User: The target is an ArsR family transcriptional regulator from Halopelagius, possibly just one domain: MNSGSSQPVDERFTAFADASRRTILSTLCERSSGDGAPAVSIETLTTELASDGGRDDPDGRADGGRVPGGRSPSADAKVELVHVHLPALERAGLAERDDGRVRLVEDPAVVERGLELAETFR

The starting binder is a nanobody, numbered sequentially along its chain: QVQLVESGGGLVQAGGSLRLSCAASGFTVSDAATYWYRQAPGKEREWVAAITAGLGRTRYADSVKGRFTISRDNAKNTVYLQMNSLKPEDTAVYYCNVRAFVGIWELEKYWGQGTQVTVSA

This is the structural model for those sequences.
């Protein structure tokens, strides 16, 4: 039973709270061209997350051993994308997977509002 | 209630300019995202430009990038599409589409009736 929300409102605020998920959503909005939601490959999204740093520190050397264990930042980004971020976006009703690709299921105007609200709270 | 009135269309020679207006009533344009679409005879409707609610980020279709500019005048509650360097292939009926927020995550969508733009060679 949903916790009194007929919409995934709490899931949506949670989805927008993470910097990597905001990068994913921003990329999907830009690639949608405002018209439809053409699907973006997981490889493209992984590249965006790896090049953007996904968080605030793209080299992973500030204090972290994000690369210990032999994985590149790109491999880490893909693992997080597939196992953490995409499920969260799906639970929030913002995106869905289709055959190795991701598309918005929400109107890009709604997603842009969520991105703006997240900036306001920072 | 909500009304959208498009204006500014007309006949212009190639290379010319037009400014389309989408004047809104019944809501505040800065609380809505506005999209311009066009439909040429015998073709499917296509997206042209968008301006987001709030911060007013703009996006453009590749075919118009660098020639068209979308903008918003909150005092007049109006969204504009400035069209420069017009080409015959820009000939179409232009529609504004407003996505007005009625909740945090909920939109109502409204369409104007369209304004004709004809670009002669």
């Amino acid at each position: 039973m949903n916790s009194g929300s007929s919409q995934p409102v709490d899931e949506r605020f949670t989805a927008f709270a993470d910097a990597s998920r905001r990068t994913i959503l921003s990329t999907l909005c830009e690639r949608s061209s405002g018209d439809g939601a053409p699907a973006v490959s997981i490889e493209t999204l992984t590249t965006e997350l790896a090049s953007d740093g996904g968080r605030d520190d793209p080299d992973g050397r500030a204090d972290g051993g994000r690369v210990p264990g032999g994985r590149s930042p790109s491999a880490d980004a893909k693992v997080e994308l597939v196992h953490v971020h995409l499920p969260a976006l799906e639970r929030a009703g913002l995106a869905e997977r289709d055959d190795g690709r991701v598309r918005l299921v929400e109107d890009p105007a709604v997603v842009e509002r969520g991105l703006e609200l997240a900036e306001t709270f920072r | 209630q909500v009304q959208l009135v498009e204006s500014g269309g007309g006949l212009v020679q190639a290379g010319g300019s037009l400014r389309l207006s989408c004047a809104a009533s019944g809501f505040t344009v800065s609380d809505a995202a506005t999209y311009w679409y066009r439909q040429a005879p015998g073709k499917e409707r296509e997206w042209v430009a968008a301006i987001t609610a709030g911060l007013g980020r703009t996006r453009y279709a590749d075919s118009v990038k660098g020639r068209f500019t979308i903008s918003r005048d909150n005092a007049k509650n109006t969204v504009y599409l400035q069209m420069n360097s017009l080409k015959p292939e820009d000939t179409a009926v232009y529609y504004c589409n407003v996505r007005a927020f009625v909740g945090i995550w909920e939109l109502e969508k409204y369409w104007g009736q369209g304004t004709q733009v004809t670009v002669s060679a």

Where is the site?

Advisor: It spans the target's helical stretch from Pro108 to Glu119, the adjoining Asp107, helical residues around Phe13 and Cys29, and the loop from Ser32 to Asp35. All structures and outcomes here are computed, and none is confirmed by experiment. Each design changes the parent, the best binder so far.

User: Does p.Tyr35Asn + p.Ala53Asn + p.Phe101Val hurt or help binding?

Advisor: It is predicted to hurt. The binder's Asn53 gains a backbone hydrogen bond to target Ala109, but its Asn35 only grazes target Gly34, and its Arg59 loses a salt bridge to target Glu112. The losses seem to outweigh the gain.

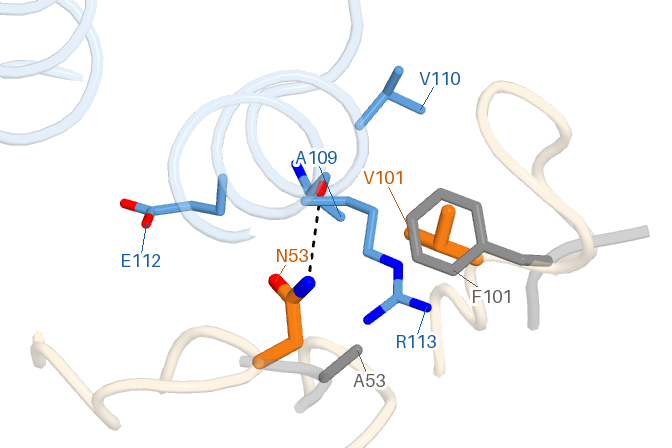
Changes p.Phe101Val and p.Ala53Asn near target Ala109, Val110, Glu112 and Arg113, with old side chains gray, new ones orange and target residues blue. Each close-up shows one of several predicted models, with close polar atoms joined by dashes; some don't hold up in repeat predictions, and the text doesn't count them.

User: Which way does p.Tyr35Ala + p.Arg59Leu + p.Leu107His shift affinity?

Advisor: Sharply downward in the prediction, with no reliable binding pose. The parent's Arg59, in CDR2, hydrogen bonds to target Cys29's backbone and pairs with target Glu112. Leucine can do neither, though the other changes may contribute.

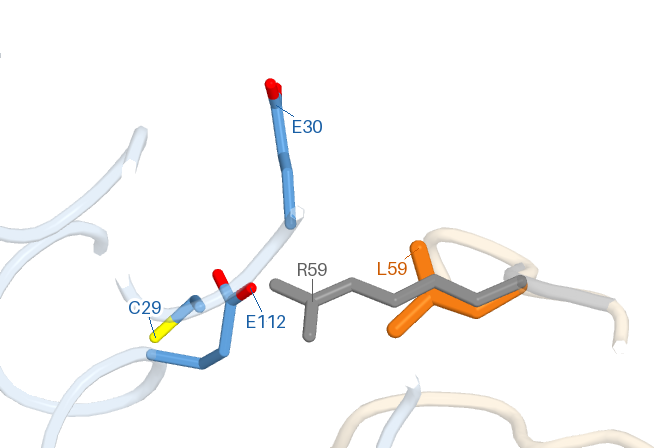
Change p.Arg59Leu, overlaid on the parent's pose, near target Cys29, Glu30 and Glu112.

User: Should p.Ala33Lys + p.Ala53Tyr + p.Phe101Gly keep, gain or lose binding?

Advisor: It is expected to lose heavily, and no convincing complex forms. Glycine removes the CDR3 ring that rests against target Val110 and Arg113, while bulky replacements for the alanines may crowd the helix.

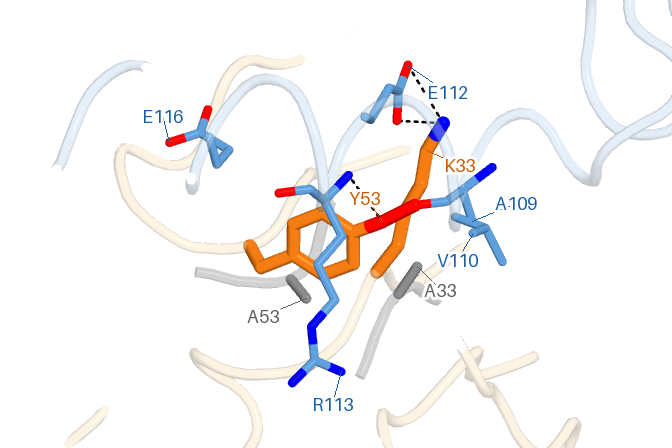
Changes p.Ala53Tyr and p.Ala33Lys near target Ala109, Glu112, Arg113 and Glu116.

User: Does p.Tyr35Phe + p.Gly54Lys + p.Leu107Asp help or hurt?

Advisor: It hurts badly in the model, leaving the pose uncertain. The parent's Leu107 lies against target Asp107 and Val110, so an aspartate there plausibly trades nonpolar contact for charge repulsion. The individual effects remain unresolved.

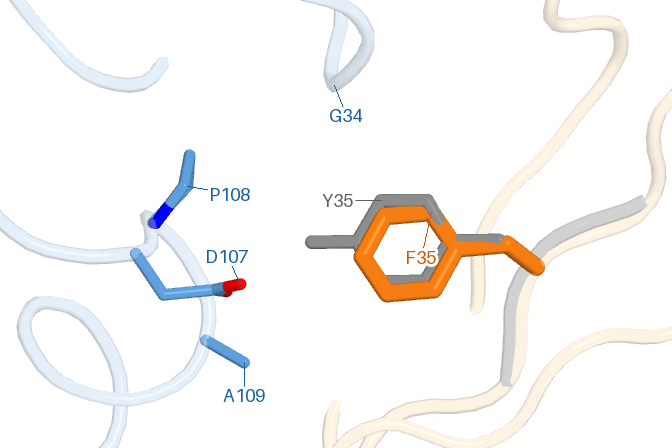
Change p.Tyr35Phe, overlaid on the parent's pose, near target Gly34, Asp107 and Ala109.

User: Where does p.Leu55Gly move affinity?

Advisor: In neither direction; predicted affinity is about unchanged, and the parent stays. This CDR2 position gives up its packing and backbone hydrogen bond with target Glu116, but the binder's Gly54 takes over the bond, perhaps compensating.

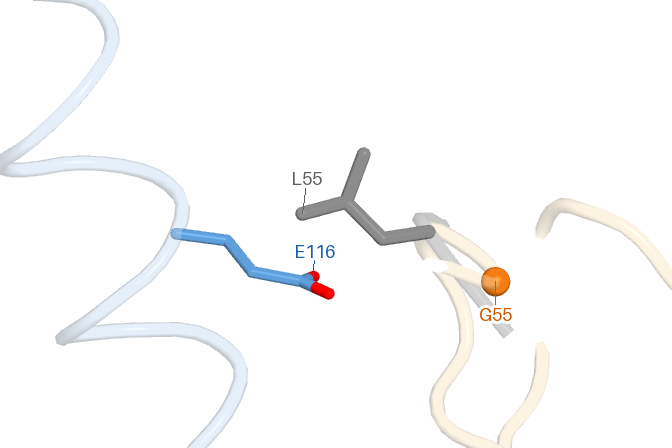
Change p.Leu55Gly near target Glu116.

User: Is p.Phe101Val + p.Ile104Thr + p.Leu107Ile likely to keep, gain or lose binding?

Advisor: It is predicted to lose a great deal. In CDR3, Val101 no longer packs against target Val110, and Thr104 lacks the backbone hydrogen bond to target Arg113. The binder's Ile107 preserves leucine's contacts, which points toward the other two changes.

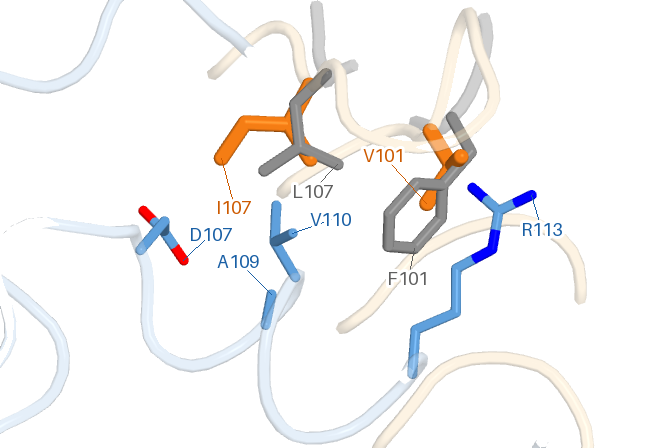
Changes p.Leu107Ile and p.Phe101Val near target Asp107, Val110 and Arg113.

User: Does p.Thr52Ser + p.Glu106Asp + p.Leu107Ile hurt or help?

Advisor: It helps in the prediction and becomes the parent. The contacts don't explain why: the binder's Ser52 touches target Glu112 less than threonine does, its position 106 has no stable partner either way, and its Ile107 still meets target Asp107 and Val110.

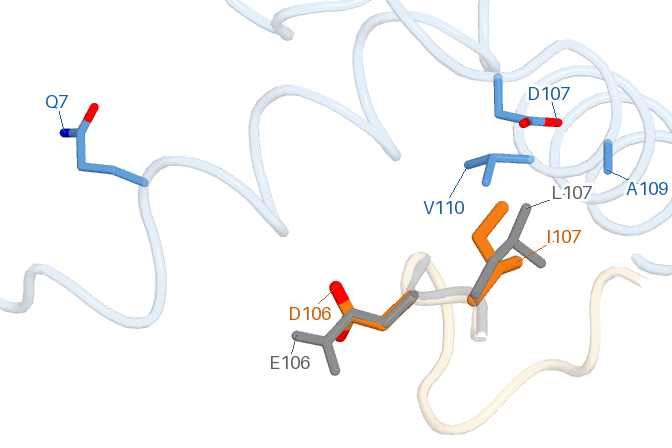
Changes p.Leu107Ile and p.Glu106Asp near target Gln7, Asp107 and Val110.

User: How does p.Arg99Asn + p.Phe101Asp + p.Ile107Asn shift affinity?

Advisor: Predicted affinity drops steeply, without a dependable pose. CDR3 gives up Arg99's salt bridge to target Asp107 and both nonpolar side chains flanking target Val110. Short polar replacements probably suit neither role.

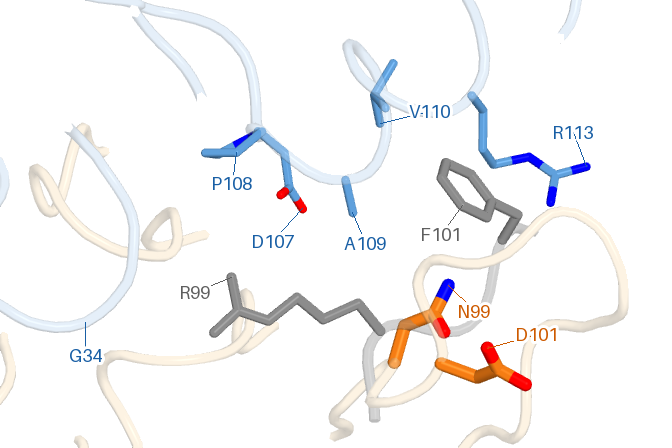
Changes p.Arg99Asn and p.Phe101Asp near target Asp107, Ala109, Val110 and Arg113.

User: Should p.Trp105Met keep, gain or lose binding?

Advisor: It is expected to lose binding. The CDR3 tryptophan spans target Arg12, Phe13, Phe16, Val110 and Gly114, whereas methionine misses Arg12 and Phe13. Since this change stands alone, it suggests that the pocket rewards a broad ring over a slender nonpolar chain.

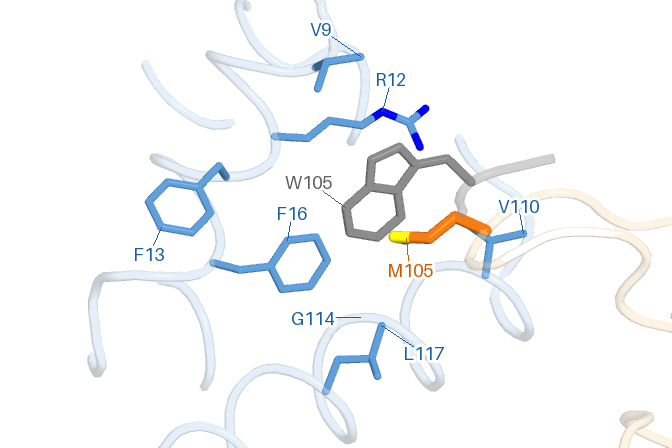
Change p.Trp105Met near target Arg12, Phe13, Phe16, Val110 and Gly114.

User: Does p.Arg99Gln + p.Phe101Val + p.Gly103Ser help or hurt?

Advisor: It is predicted to hurt severely, with no trustworthy placement of the binder. Neutral glutamine cannot replace the salt bridge to target Asp107, and valine offers less surface to target Val110 and Arg113. Either could matter, as could the lost flexibility of glycine.

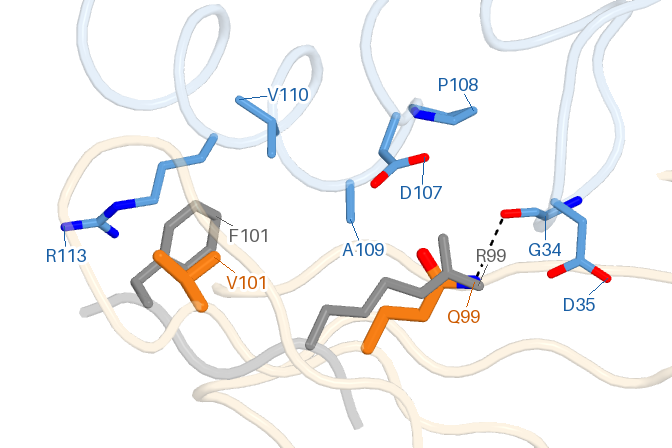
Changes p.Arg99Gln and p.Phe101Val near target Asp107, Val110 and Arg113.

User: Which way does p.Leu55Gly shift affinity in the current parent?

Advisor: Upward in the model, and it is carried forward. The binder's Gly54 again takes over the backbone bond to target Glu116, but now its Ser52 also hydrogen bonds to that glutamate and packs against target Glu112. Glycine may let the loop settle around the serine, which the earlier parent lacks.

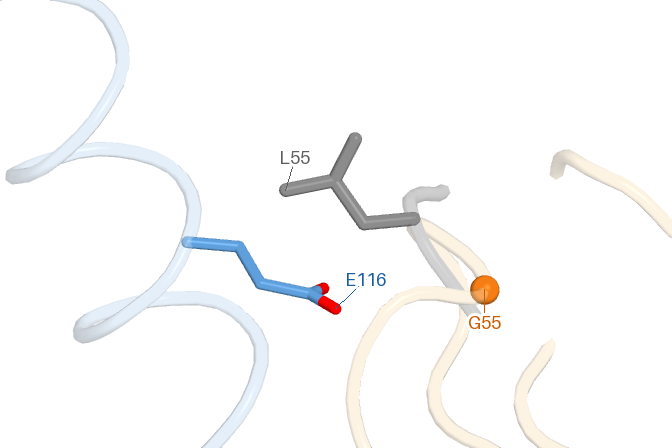
Change p.Leu55Gly near target Glu116.

User: Will p.Ser52Phe + p.Gly55Trp + p.Phe101Val keep, gain or lose binding?

Advisor: A large loss is predicted. Both new rings find packing on the helix, yet the binder's positions 52 and 54 lose their hydrogen bonds to target Glu116. Its Val101 leaves target Val110 and Arg113, and its Ile104 loses the bond to Arg113. Added bulk apparently cannot compensate.

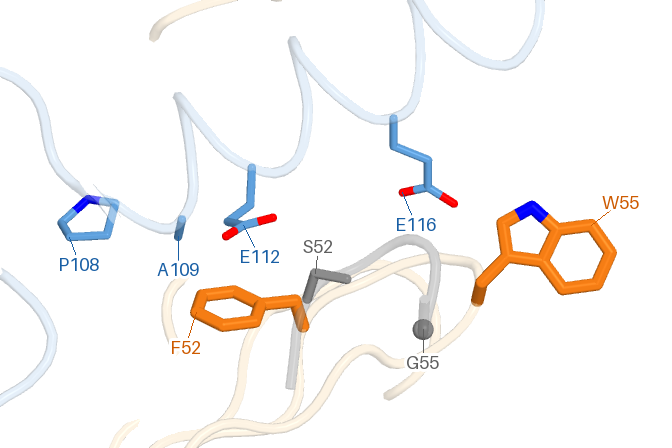
Changes p.Ser52Phe and p.Gly55Trp near target Pro108, Ala109, Glu112 and Glu116.

User: Does p.Tyr35Glu + p.Phe101Val + p.Ile107Phe hurt or help?

Advisor: It hurts greatly in the prediction. In CDR1, Tyr35 packs against target Gly34 and hydrogen bonds to target Ala109's backbone; glutamate instead puts negative charge near target Asp107. The binder's Phe107 covers target Val110, which its Val101 vacates, seemingly without making up the loss.

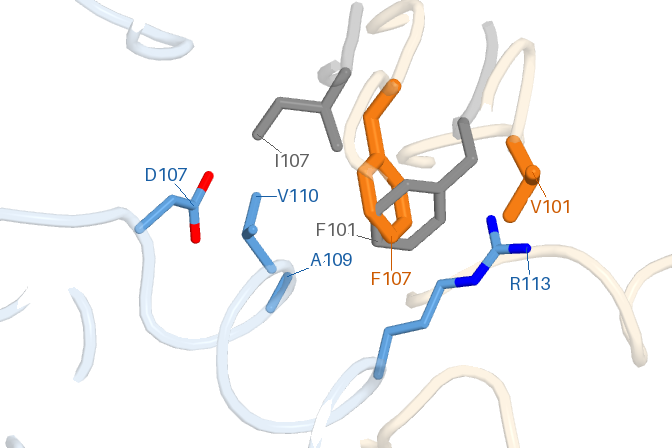
Changes p.Ile107Phe and p.Phe101Val near target Asp107, Ala109, Val110 and Arg113.

User: Where does p.Gly103Thr move affinity?

Advisor: Neither way, by the prediction, so glycine stays. Both residues only brush target Arg113, suggesting that this CDR3 position has room for a small side chain.

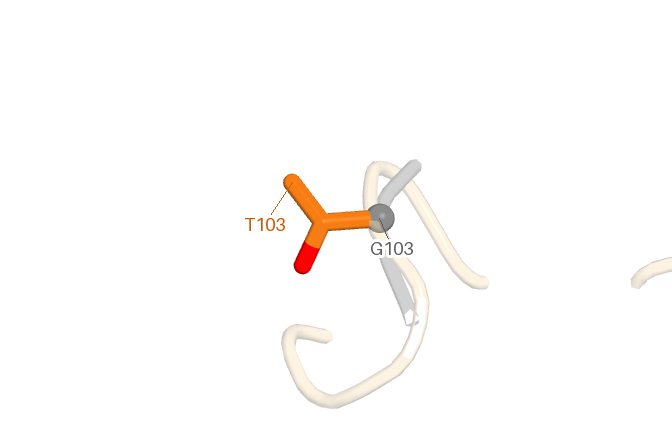
Change p.Gly103Thr, with no target residue close enough to draw.

User: Should p.Ser52Asn + p.Gly54Ala + p.Arg57Lys keep, gain or lose binding?

Advisor: It is expected to lose binding. The binder's Asn52 still hydrogen bonds to target Glu116, but its Ala54 does not. Its Lys57 pairs with target Glu112, giving up arginine's contact with target Leu115 and salt bridge to Glu119. Preserving charge may not preserve reach.

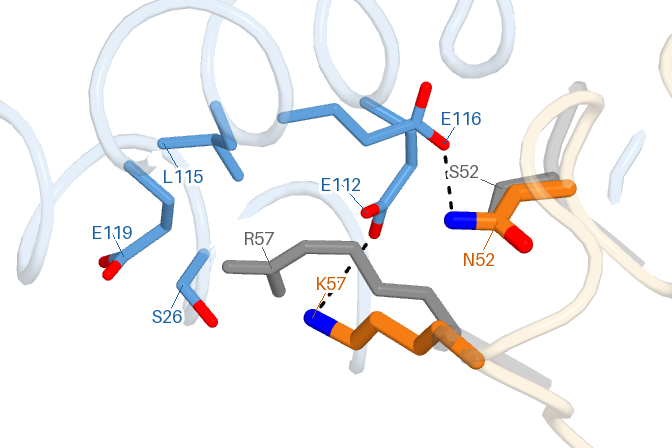
Changes p.Arg57Lys and p.Ser52Asn near target Glu112, Leu115, Glu116 and Glu119.

User: Does p.Thr28Ala + p.Ala53Val + p.Ala100Leu help or hurt?

Advisor: It is predicted to help and becomes the parent. Where alanine merely grazes target Glu116, the binder's Val53 packs against target Arg113, and its Gly103 gains a backbone hydrogen bond to that arginine. Binder positions 28 and 100 make no lasting contact, though they could act through loop shape.

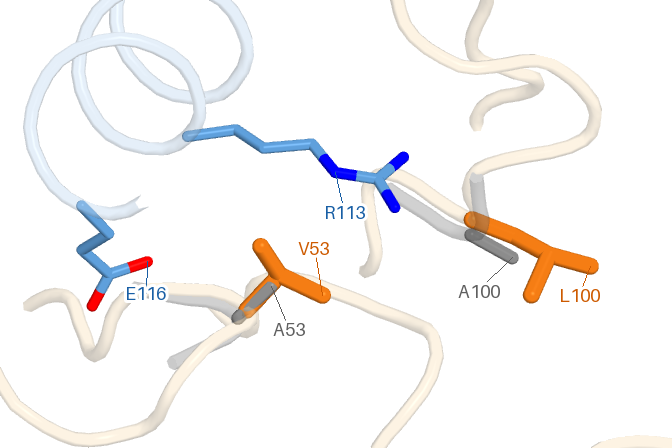
Changes p.Ala53Val and p.Ala100Leu near target Arg113 and Glu116.

User: How does p.Gly54Thr + p.Arg59Ser + p.Arg99Leu shift affinity?

Advisor: Far downward in the prediction. The binder's Thr54 still hydrogen bonds to target Glu116, but removing the arginines breaks salt bridges to target Glu112 and Asp107. Its Tyr35 and framework Tyr37 also release target Gly34 and Asp35, suggesting a wider loosening.

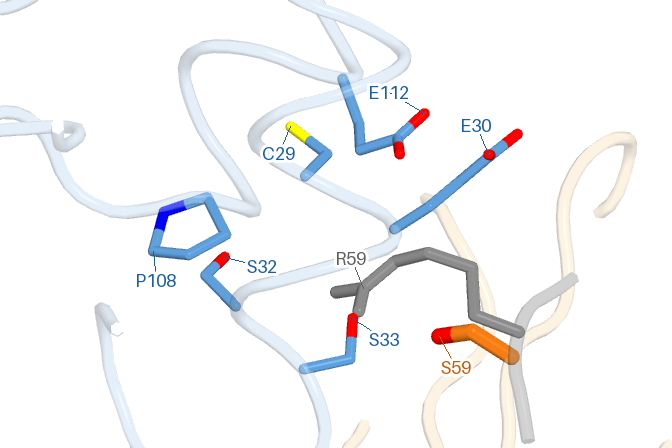
Change p.Arg59Ser near target Cys29, Glu30 and Glu112.

User: Which design is best overall?

Advisor: The one carrying p.Thr28Ala + p.Thr52Ser + p.Ala53Val + p.Leu55Gly + p.Ala100Leu + p.Glu106Asp + p.Leu107Ile. Its predicted binding is far better than the start's, with a confidently modelled interface: QVQLVESGGGLVQAGGSLRLSCAASGFAVSDAATYWYRQAPGKEREWVAAISVGGGRTRYADSVKGRFTISRDNAKNTVYLQMNSLKPEDTAVYYCNVRLFVGIWDIEKYWGQGTQVTVSA

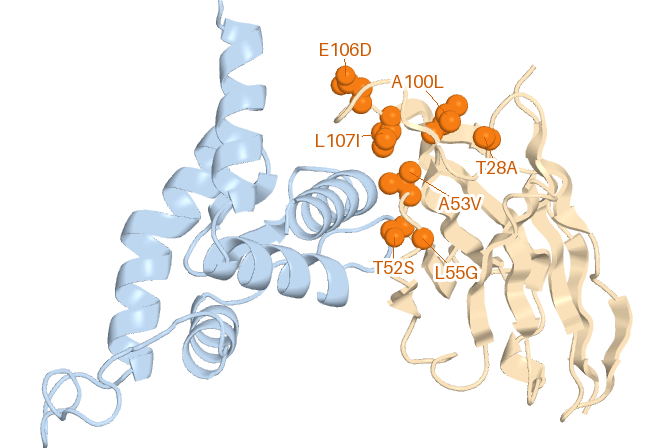
The whole final complex, with the target pale blue, the binder pale orange and side chains that differ from the start as orange spheres.

User: What does this target want from a binder?

Advisor: The predictions favor a nonpolar CDR3 core, with Trp105 in the pocket by target Phe13 and Phe16, and Phe101 and Ile107 against target Val110. Around it they favor positive charge: binder Arg57 and Arg59 facing target Glu112, with Arg57 also reaching Glu119, and binder Arg99 and Lys109 facing target Asp107.

They also favor a compact CDR2, with Ser52 and Gly54 bonding to target Glu116, Gly55 alongside, and Val53 against target Arg113, which accepts contact from the CDR3 backbone too. The binder's Tyr35, Tyr37 and Trp47 hold the target's loop from Ser33 to Asp35.

They disfavor shrinking the CDR3 aromatics, removing the arginines, crowding CDR2 and placing acids near target Asp107. Of these, only the preference for Trp105 rests on an isolated change; the rest are inferred from combinations.